Minibinder design against an anti-anti-sigma factor from Saccharothrix

Target sequence: MNGVPEQHSPLSTRCRCEVRQGNARACIAVTGEIDLSNAEELARVVVDALRVHRPQRLRLDLDGVTFLGAAGARALLQGRIEADREGCALEIGSAGTRVEKVLALCGVRADPLPSGVRSGSV

Starting binder sequence: SIKEELAELLLRIIKKIFEKIENGDEDAEDDISLAVSFVYDYLIAKGNPELIREFRYLVKKTKNKKEILEAFIKILREA

Computed backbone of the complex, before any changes:
């Protein structure tokens, strides 16, 4: 860039879906910085993909994400909840080192709770 | 509201970190540093520069990062 100050990377998503031997699989590639300003858009993209394609598996590739704040992590958690509701296996694919730490701390990675943990508080 | 949901997420993260500390988990210090950065992100999103300045001063003044997170919890409960 010709000395232009840094710009925020806008949220960009690409969704691909294919069917192999009766199994629908979708992949969403996410690029940009995810904060409060666009986290709801990300959540909507994930939910729309689940509803439109009804995949058995959904992969989120986050290697293009350069920043993931708490709002972005919340949006991904909402996506996991909806995927579970739809019976879809959500998989978090590639992510950078910093983003991986955010995913782990916020509990976004798909490790189900052990059977001895109470999960249904009223 | 989205800001209330973010505050709830932060409280859950901080409680998880404190549980790690009680269990002797050696990587809790890295989690603490990341959680402090999340507090900054939250305060920036909230758009209150006076709170950001106050929190930055607290971080600079306080050597024990666990105490920083405890102070943030108190701020959240009063806001």
């Amino acid at each position: 860039m010709n000395g232009v100050p840094e710009q925020h990377s806008p949220l960009s998503t690409r969704c691909r879906c294919e069917v192999r031997q009766g199994n629908a699989r979708a992949c969403i590639a996410v690029t940009g910085e995810i904060d409060l300003s666009n986290a709801e858009e990300l959540a909507r993209v994930v939910v729309d993909a689940l509803r439109v394609h009804r995949p058995q598996r959904l992969r989120l590739d986050l290697d293009g994400v350069t920043f993931l704040g708490a709002a972005g992590a919340r949006a991904l958690l909402q996506g996991r909840i909806e995927a579970d509701r739809e019976g879809c296996a959500l998989e978090i694919g590639s992510a950078g080192t910093r983003v991986e730490k955010v995913l782990a701390l916020c509990g976004v990675r798909a490790d189900p709770l052990p059977s001895g943990v109470r999960s249904g508080s009223v | 509201s989205i800001k209330e949901e973010l505050a709830e997420l932060l409280l859950r993260i901080i409680k998880k970190i404190f549980e790690k500390i009680e269990n002797g988990d050696e990587d809790a210090e890295d989690d603490i540093s990341l959680a402090v950065s999340f507090v900054y992100d939250y305060l920036i999103a909230k758009g209150n520069p006076e709170l950001i300045r106050e929190f930055r001063y607290l971080v600079k003044k306080t050597k024990n990062k666990k105490e920083i997170l405890e102070a943030f919890i108190k701020i959240l409960r009063e806001a």

All structures and binding outcomes described here come from computation, and none has been measured.

Round 1. Which direction is binding predicted to move with the binder mutations K16Q and F38V?

Prediction: Sharply downward. In the starting design, K16 on helix 1 grazes target L105 and G107, while F38 on helix 2 rests against target V102 and C106. The variant cannot be placed reliably on the target. Valine may be too short to cover that nonpolar surface, but the two mutations cannot be judged separately. The starting design remains the baseline.

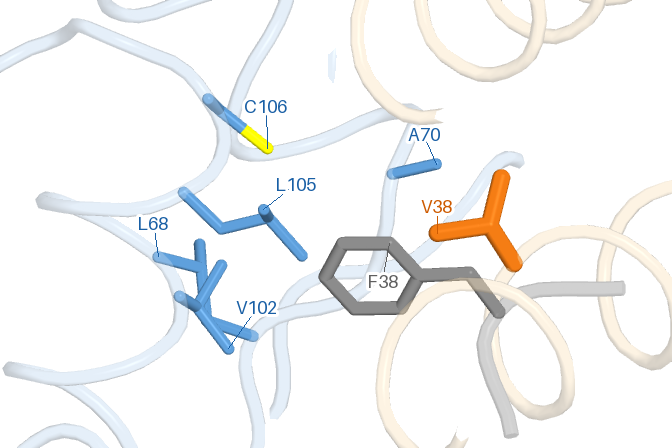
F38V near target V102 and C106, with the variant overlaid on the earlier pose, the old side chain gray, the new one orange and target residues blue. Here and below, any dashes link polar atoms that lie close in one sampled model; a bond that most other predictions lack is treated as absent in the text.

Round 2. Is the I2Y, L9I variant expected to gain or lose affinity compared with the baseline?

Prediction: It loses affinity. On helix 1, I2 only brushes target E40, whereas L9 lies against target A70 and R74. No dependable complex emerges for the variant. Isoleucine branches closer to the backbone than leucine and may fit poorly, though the bulky tyrosine could also be responsible. Neither is kept.

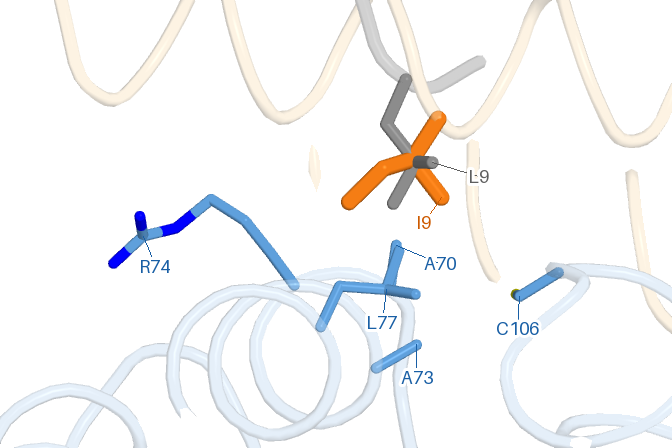
L9I near target A70, A73 and R74.

Round 3. In the model, does A45M favour binding or disfavour it?

Prediction: Neither, it seems. A45 on helix 2 touches L36 in a target loop, and methionine touches the same residue. The longer side chain finds no new partner, which suggests that alanine already supplies what this contact needs. The baseline keeps A45.

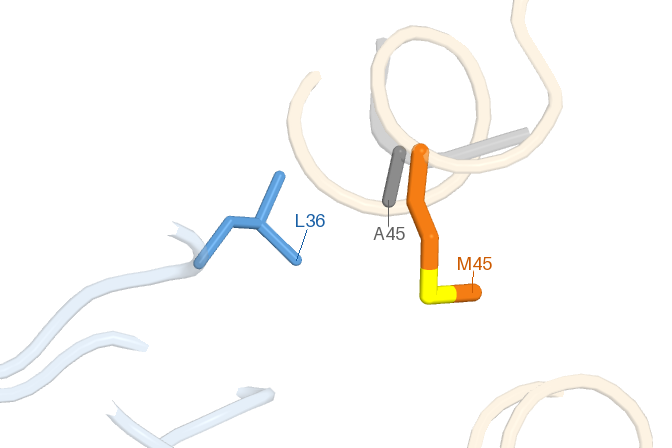
A45M beside target L36, with the old binder overlaid on the new pose.

Round 4. Which way is binding expected to move with D31F?

Prediction: Downward. D31 on helix 2 sits against target L105. Phenylalanine reaches both L105 and K101, and binder K16 settles onto L105. However, binder L34 loses target K101 and L105, and binder F38 loses target C106. The ring appears to make its contacts at its neighbours' expense, and D31 stays.

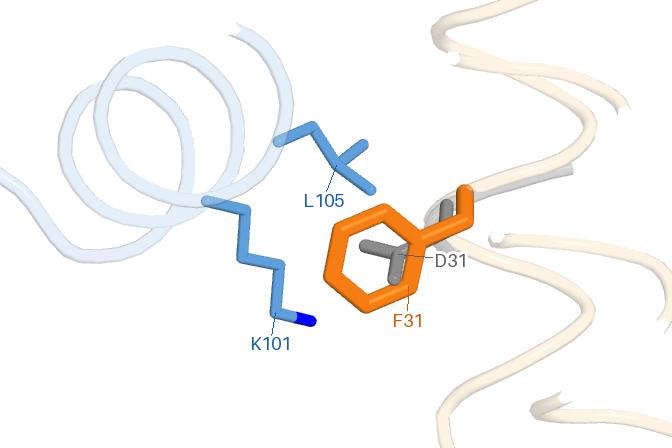
D31F beside target K101 and L105, with the old binder overlaid on the new pose.

Round 5. Should the L6M variant gain or lose predicted affinity relative to the baseline?

Prediction: It gains affinity. L6 on helix 1 contacts target A70 and A71, while methionine contacts A70 and R74. Binder L9 now reaches target A73, binder K16 meets target L105, and binder R12 hydrogen-bonds to the backbone of target C106. Binder L34 and F38 give up target L105 and C106, respectively. The flexible, unbranched methionine may let helix 1 seat better. L6M enters the baseline.

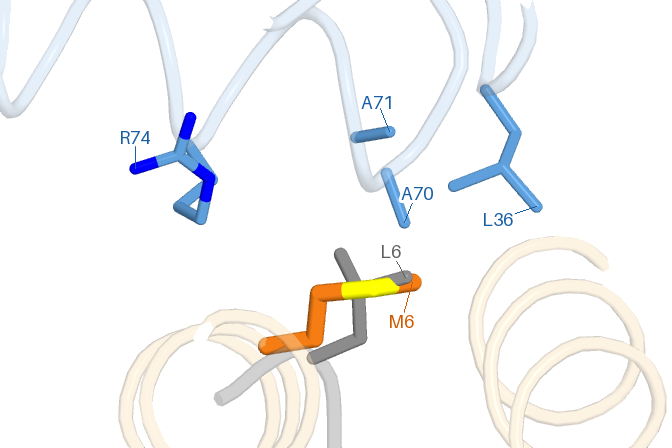
L6M among target A70, A71 and R74.

Round 6. Is L34F computed to favour binding or disfavour it?

Prediction: It strongly disfavours it. L34 on helix 2 lies against target R98, K101 and V102, and phenylalanine retains only the latter two. Binder D30 gains a salt bridge to target K101 and binder F38 regains target C106, but helix 1 suffers: I2 leaves target E40, E5 stops lying along target R74, and R12 loses its hydrogen bond. The larger ring may tilt the binder. L34 stays.

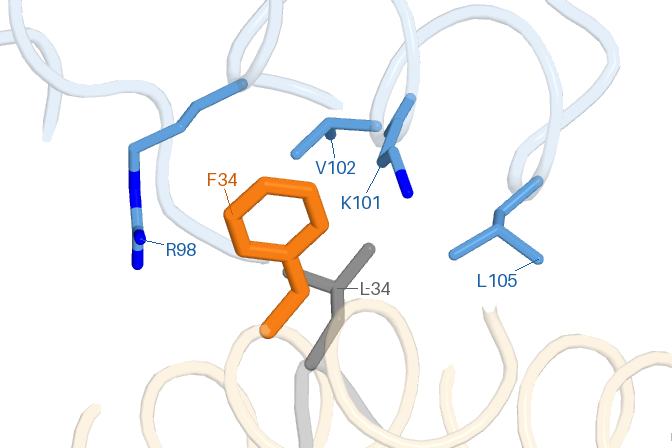
L34F near target R98, K101 and V102.

Round 7. In which direction do L9I and K16E move predicted binding?

Prediction: Steeply downward. In the baseline, L9 nestles among target A73, R74 and C106, while K16 touches target L105 and hydrogen-bonds to the backbone of target A104. The variant's position on the target is uncertain. Glutamate cannot donate that hydrogen bond, and L9I also featured in the setback of round 2, but neither is isolated here. Both are discarded.

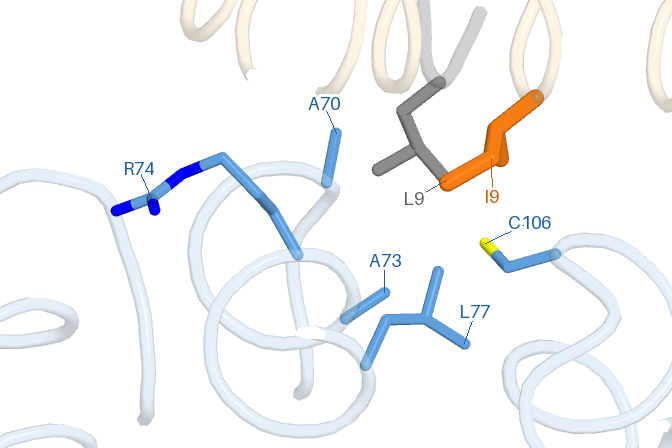
L9I near target A73, R74 and C106.

Round 8. Does the K16M variant gain or lose affinity in the model?

Prediction: It loses affinity. Methionine only skims target L105 and cannot reproduce the lysine's hydrogen bond to target A104. Binder R12 also loses its bond to target C106. These target residues lie at the end of a helix, where exposed backbone carbonyls welcome a positively charged donor, so lysine's amino group probably matters. K16 stays.

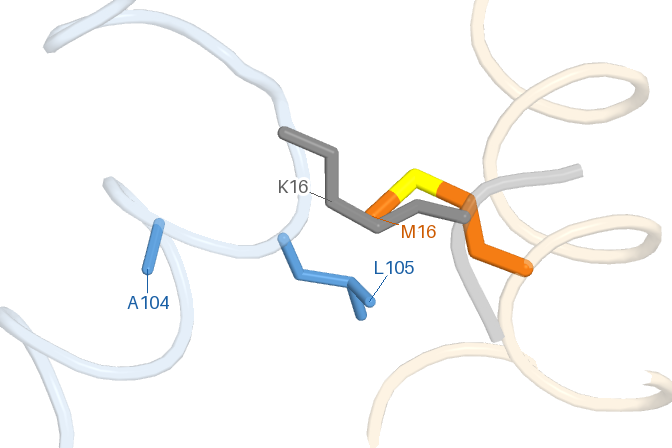
K16M beside target A104 and L105.

Round 9. Are I2P and D41E together expected to favour binding or disfavour it?

Prediction: They favour it. Proline keeps the contacts that I2 makes with target E40 and R74. On helix 2, D41 touches target A70 and hydrogen-bonds to its backbone, while the longer glutamate adds contact with G69 and a bond to the backbone of A71. Binder R12 loses its bond to target C106, and binder F38 loses target A73. A carboxylate suits the free amide groups at the start of this target helix, although proline may share the credit. Both join the baseline.

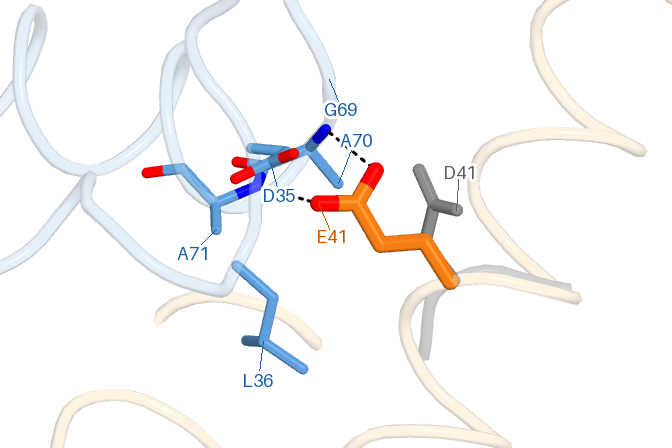
D41E near target G69, A70 and A71.

Round 10. Which direction does modelled binding take with E26P?

Prediction: Upward. Neither side chain at this position, near the start of helix 2, makes lasting contact with the target. Elsewhere, binder D30 forms a salt bridge with target K101, binder L34 regains target L105, and binder K20 no longer sits close to the like-charged K101. Binder L9 loses target A73, and binder K16 loses its bond to target A104. The effect seems indirect, perhaps because proline stiffens the start of the helix. E26P is carried forward.

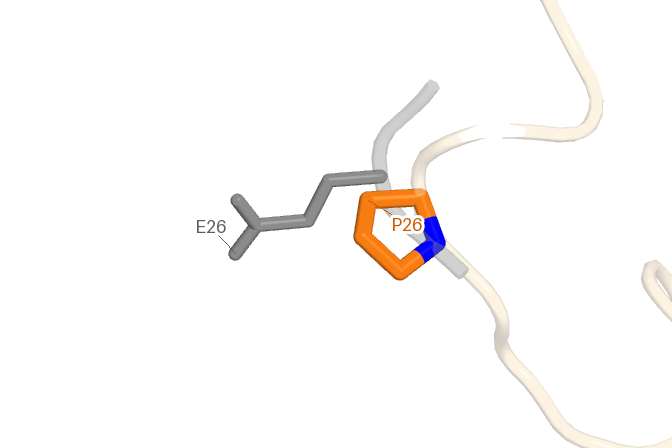
E26P, with no target residue near enough to be drawn.

Round 11. Is the F38L variant predicted to gain or lose affinity against the baseline?

Prediction: It loses a great deal. F38 spans target G69 and A70 on one side and V102 and C106 on the other, whereas leucine reaches only the first pair. Binder E41 loses its packing against target A70 and its bond to A71, and binder I44 leaves target L36. A new salt bridge from binder D31 to target K101 does not compensate. Leucine seems too small to bridge the site, and F38 stays.

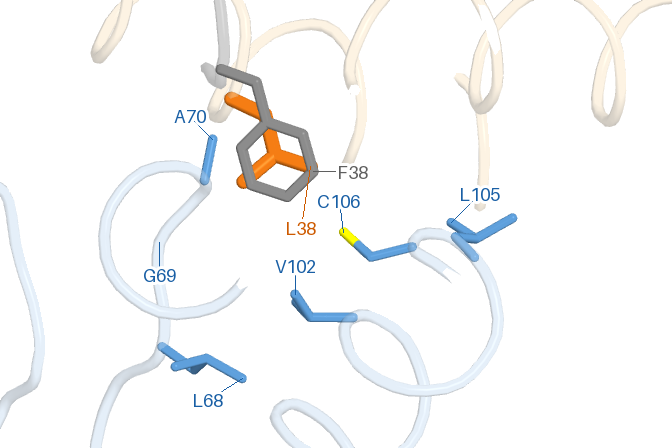
F38L among target G69, A70, V102 and C106.

Round 12. Does the computation suggest that I13F favours binding or disfavours it?

Prediction: It disfavours it heavily. I13 on helix 1 contacts target L105 and C106. Phenylalanine keeps only L105, which binder L34 now loses. Binder L9 regains target A73 and binder D31 pairs with target K101, but the ring is probably too bulky for this spot. The baseline is unchanged.

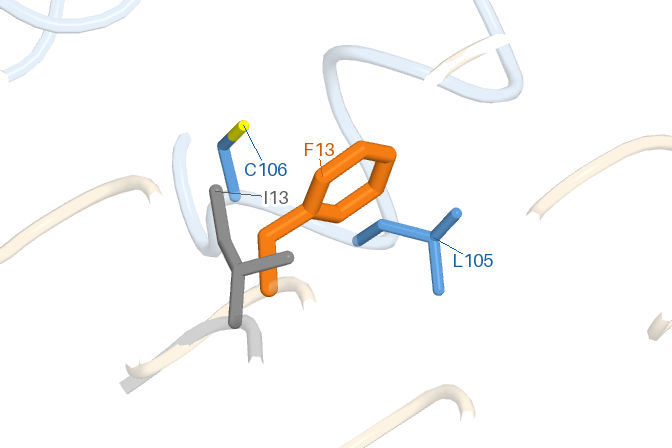
I13F beside target L105 and C106.

Round 13. Which way is binding predicted to go with E5Y and R12Y?

Prediction: Downward. On helix 1, E5 lies along target R74 and forms a salt bridge with it, while Y5 hardly meets it. R12 only grazes target L77, but Y12 contacts target C106, G107 and P114. Binder K16 recovers its bond to target A104, while binder P2 and E41 lose target R74 and G69, respectively. The weakened grip on R74 may outweigh the additions, though the mutations are not separated. Neither is kept.

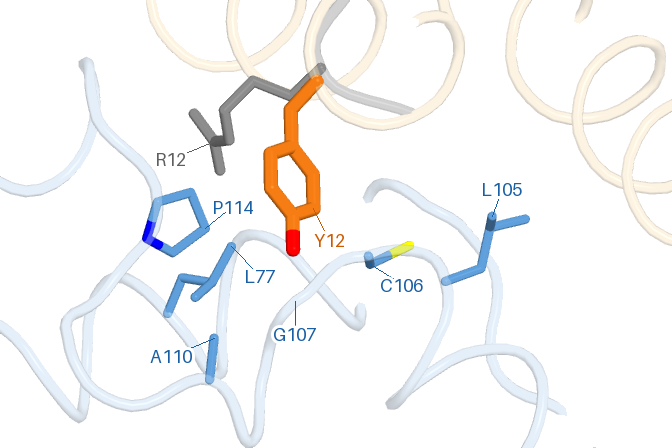
R12Y near target L77, C106, G107 and P114.

Round 14. Would the D31N, F38H variant be expected to gain or lose affinity?

Prediction: It loses substantially. The baseline has D31 against target L105 and F38 across target G69, A70, V102 and C106, but the variant yields no trustworthy arrangement. Histidine is smaller and more polar than phenylalanine and plausibly suits this nonpolar patch poorly. Removing the charge at binder position 31 may also contribute. Both are dropped.

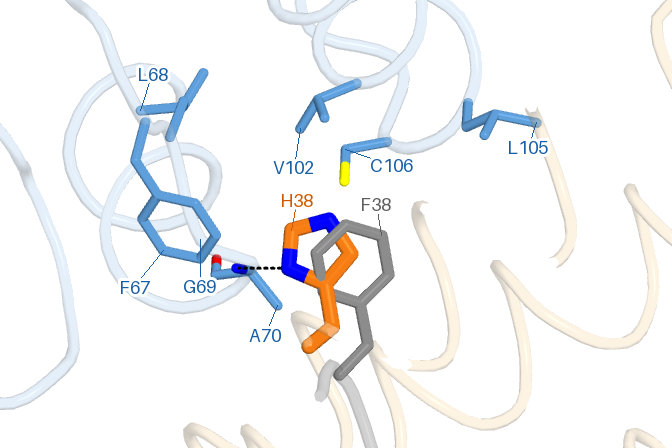
F38H among target G69, A70, V102 and C106.

Round 15. In the model, do E41L and A45Q favour binding or disfavour it?

Prediction: They strongly disfavour it. E41 fits against target L36, G69, A70 and A71, with hydrogen bonds to the backbone of the last two, and A45 touches target L36. The variant has no reliable binding position. Leucine's side chain cannot accept hydrogen bonds, a likely cause, although glutamine's part is unknown. The baseline stands.

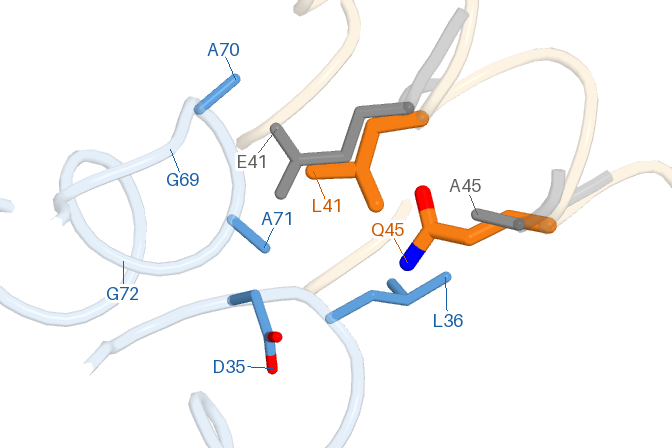
E41L and A45Q near target L36, A70 and A71, with the variant overlaid on the earlier pose.

Round 16. In which direction is binding computed to move with E41M?

Prediction: Far downward. Again the complex cannot be modelled with confidence, this time after a single mutation. Methionine has roughly glutamate's reach but lacks the carboxylate that bonds to the backbone of target A70 and A71. This supports the inference that the position needs polar chemistry as well as length. E41 stays.

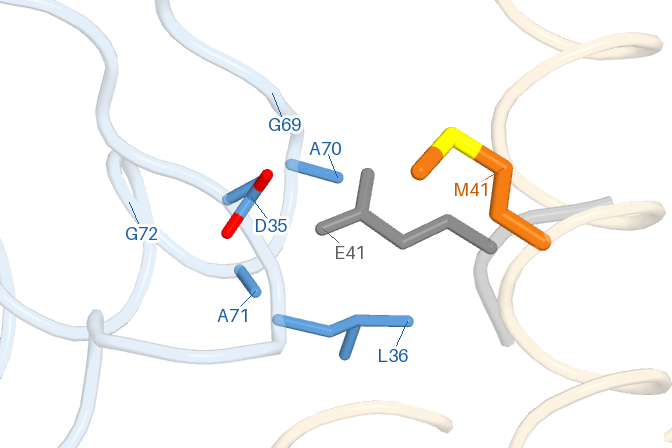
E41M near target G69, A70 and A71.

Round 17. Does the F38I variant gain or lose predicted affinity compared with the baseline?

Prediction: It loses by a wide margin. With isoleucine replacing the ring that links target G69 and A70 to V102 and C106, no convincing complex is found. Together with round 11, this suggests that nonpolar character is insufficient without phenylalanine's size and flat shape. F38 stays.

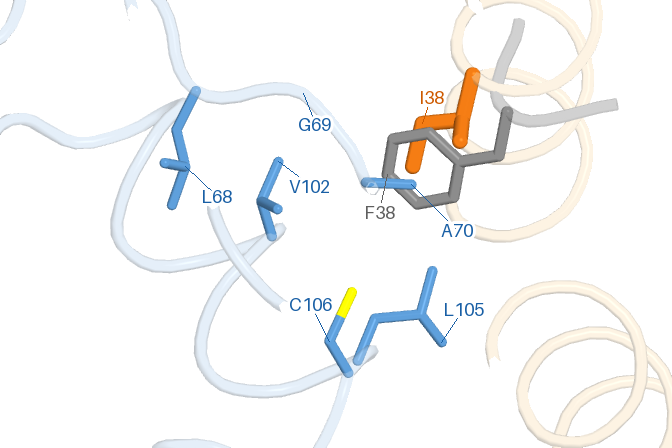
F38I among target G69, A70, V102 and C106.

Round 18. Are I13V and E50K predicted to favour binding or disfavour it?

Prediction: They favour it. Valine preserves isoleucine's contacts with target L105 and C106, while binder L9 regains target A73 and binder K16 regains its bond to target A104. Position 50, on helix 3, has no consistent target partner before or after. A smaller residue at position 13 may let helix 1 sit closer, in keeping with round 12, but the charge reversal could also help. Both enter the baseline.

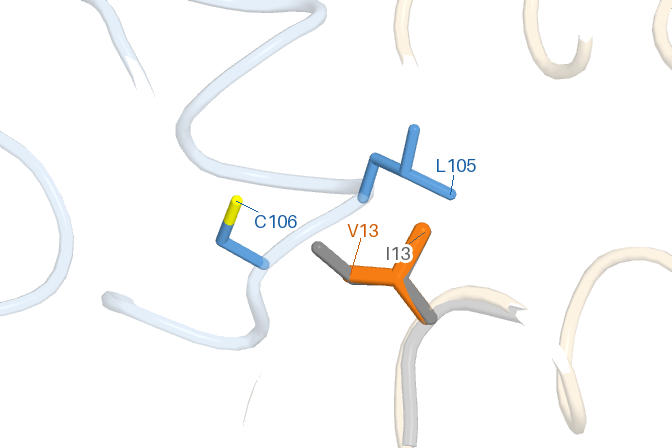
I13V beside target L105 and C106.

Round 19. Which direction is binding expected to move with F38L and A45F?

Prediction: Downward. Leucine again keeps target G69 and A70 while losing V102 and C106, and F45 touches only target L36, as alanine does. Binder P2 loses target R74, and binder E41 loses its packing against target A70 and its bond to A71. The pattern resembles round 11 and points to F38L, though A45F is not tested alone. Neither is kept.

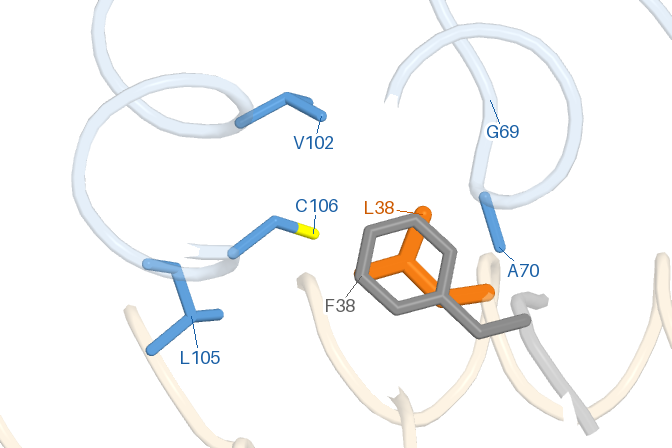
F38L among target G69, A70, V102 and C106.

The best design overall is the one from round 18, carrying I2P, L6M, I13V, E26P, D41E and E50K. It is predicted to bind far better than the starting design, and its interface is modelled with confidence.

Final binder sequence: SPKEEMAELLLRVIKKIFEKIENGDPDAEDDISLAVSFVYEYLIAKGNPKLIREFRYLVKKTKNKKEILEAFIKILREA

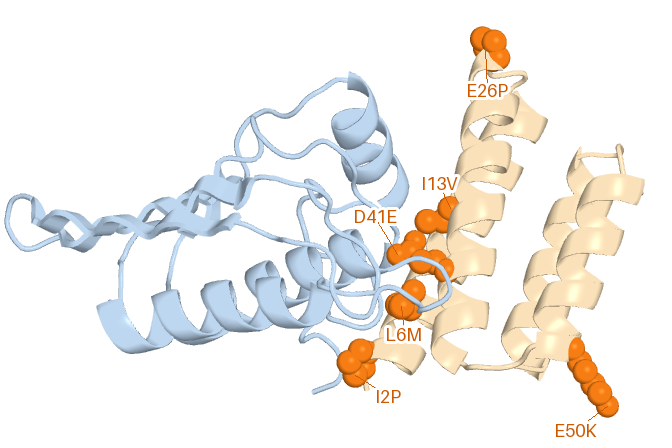
The final complex, with the target pale blue, the binder pale orange and the side chains that differ from the start shown as orange spheres.

What does this target want from a binder? The predictions favour two helices laid across the largely nonpolar surface around target A70, V102, L105 and C106. Helix 2 needs phenylalanine at position 38 to span that surface, and leucine rather than phenylalanine at 34. On helix 1, they favour flexible methionine at 6 and a compact aliphatic residue such as valine at 13. Leucine at 9 is worth retaining, although it is only ever replaced alongside another mutation. Alanine at 45 suffices, beside I44, to cover target L36.

Around this core, the predictions favour polar side chains with specific partners: glutamate at 41 for the backbone of target A70 and A71, and lysine at 16 for the backbone of target A104 and L105. The final model also pairs binder E5 with target R74 and binder D30 with target K101. Away from the interface, proline at 26 appears to help indirectly. They argue against aromatic bulk at binder positions 13, 31 and 34, smaller side chains at 38, and nonpolar replacements at 16 and 41.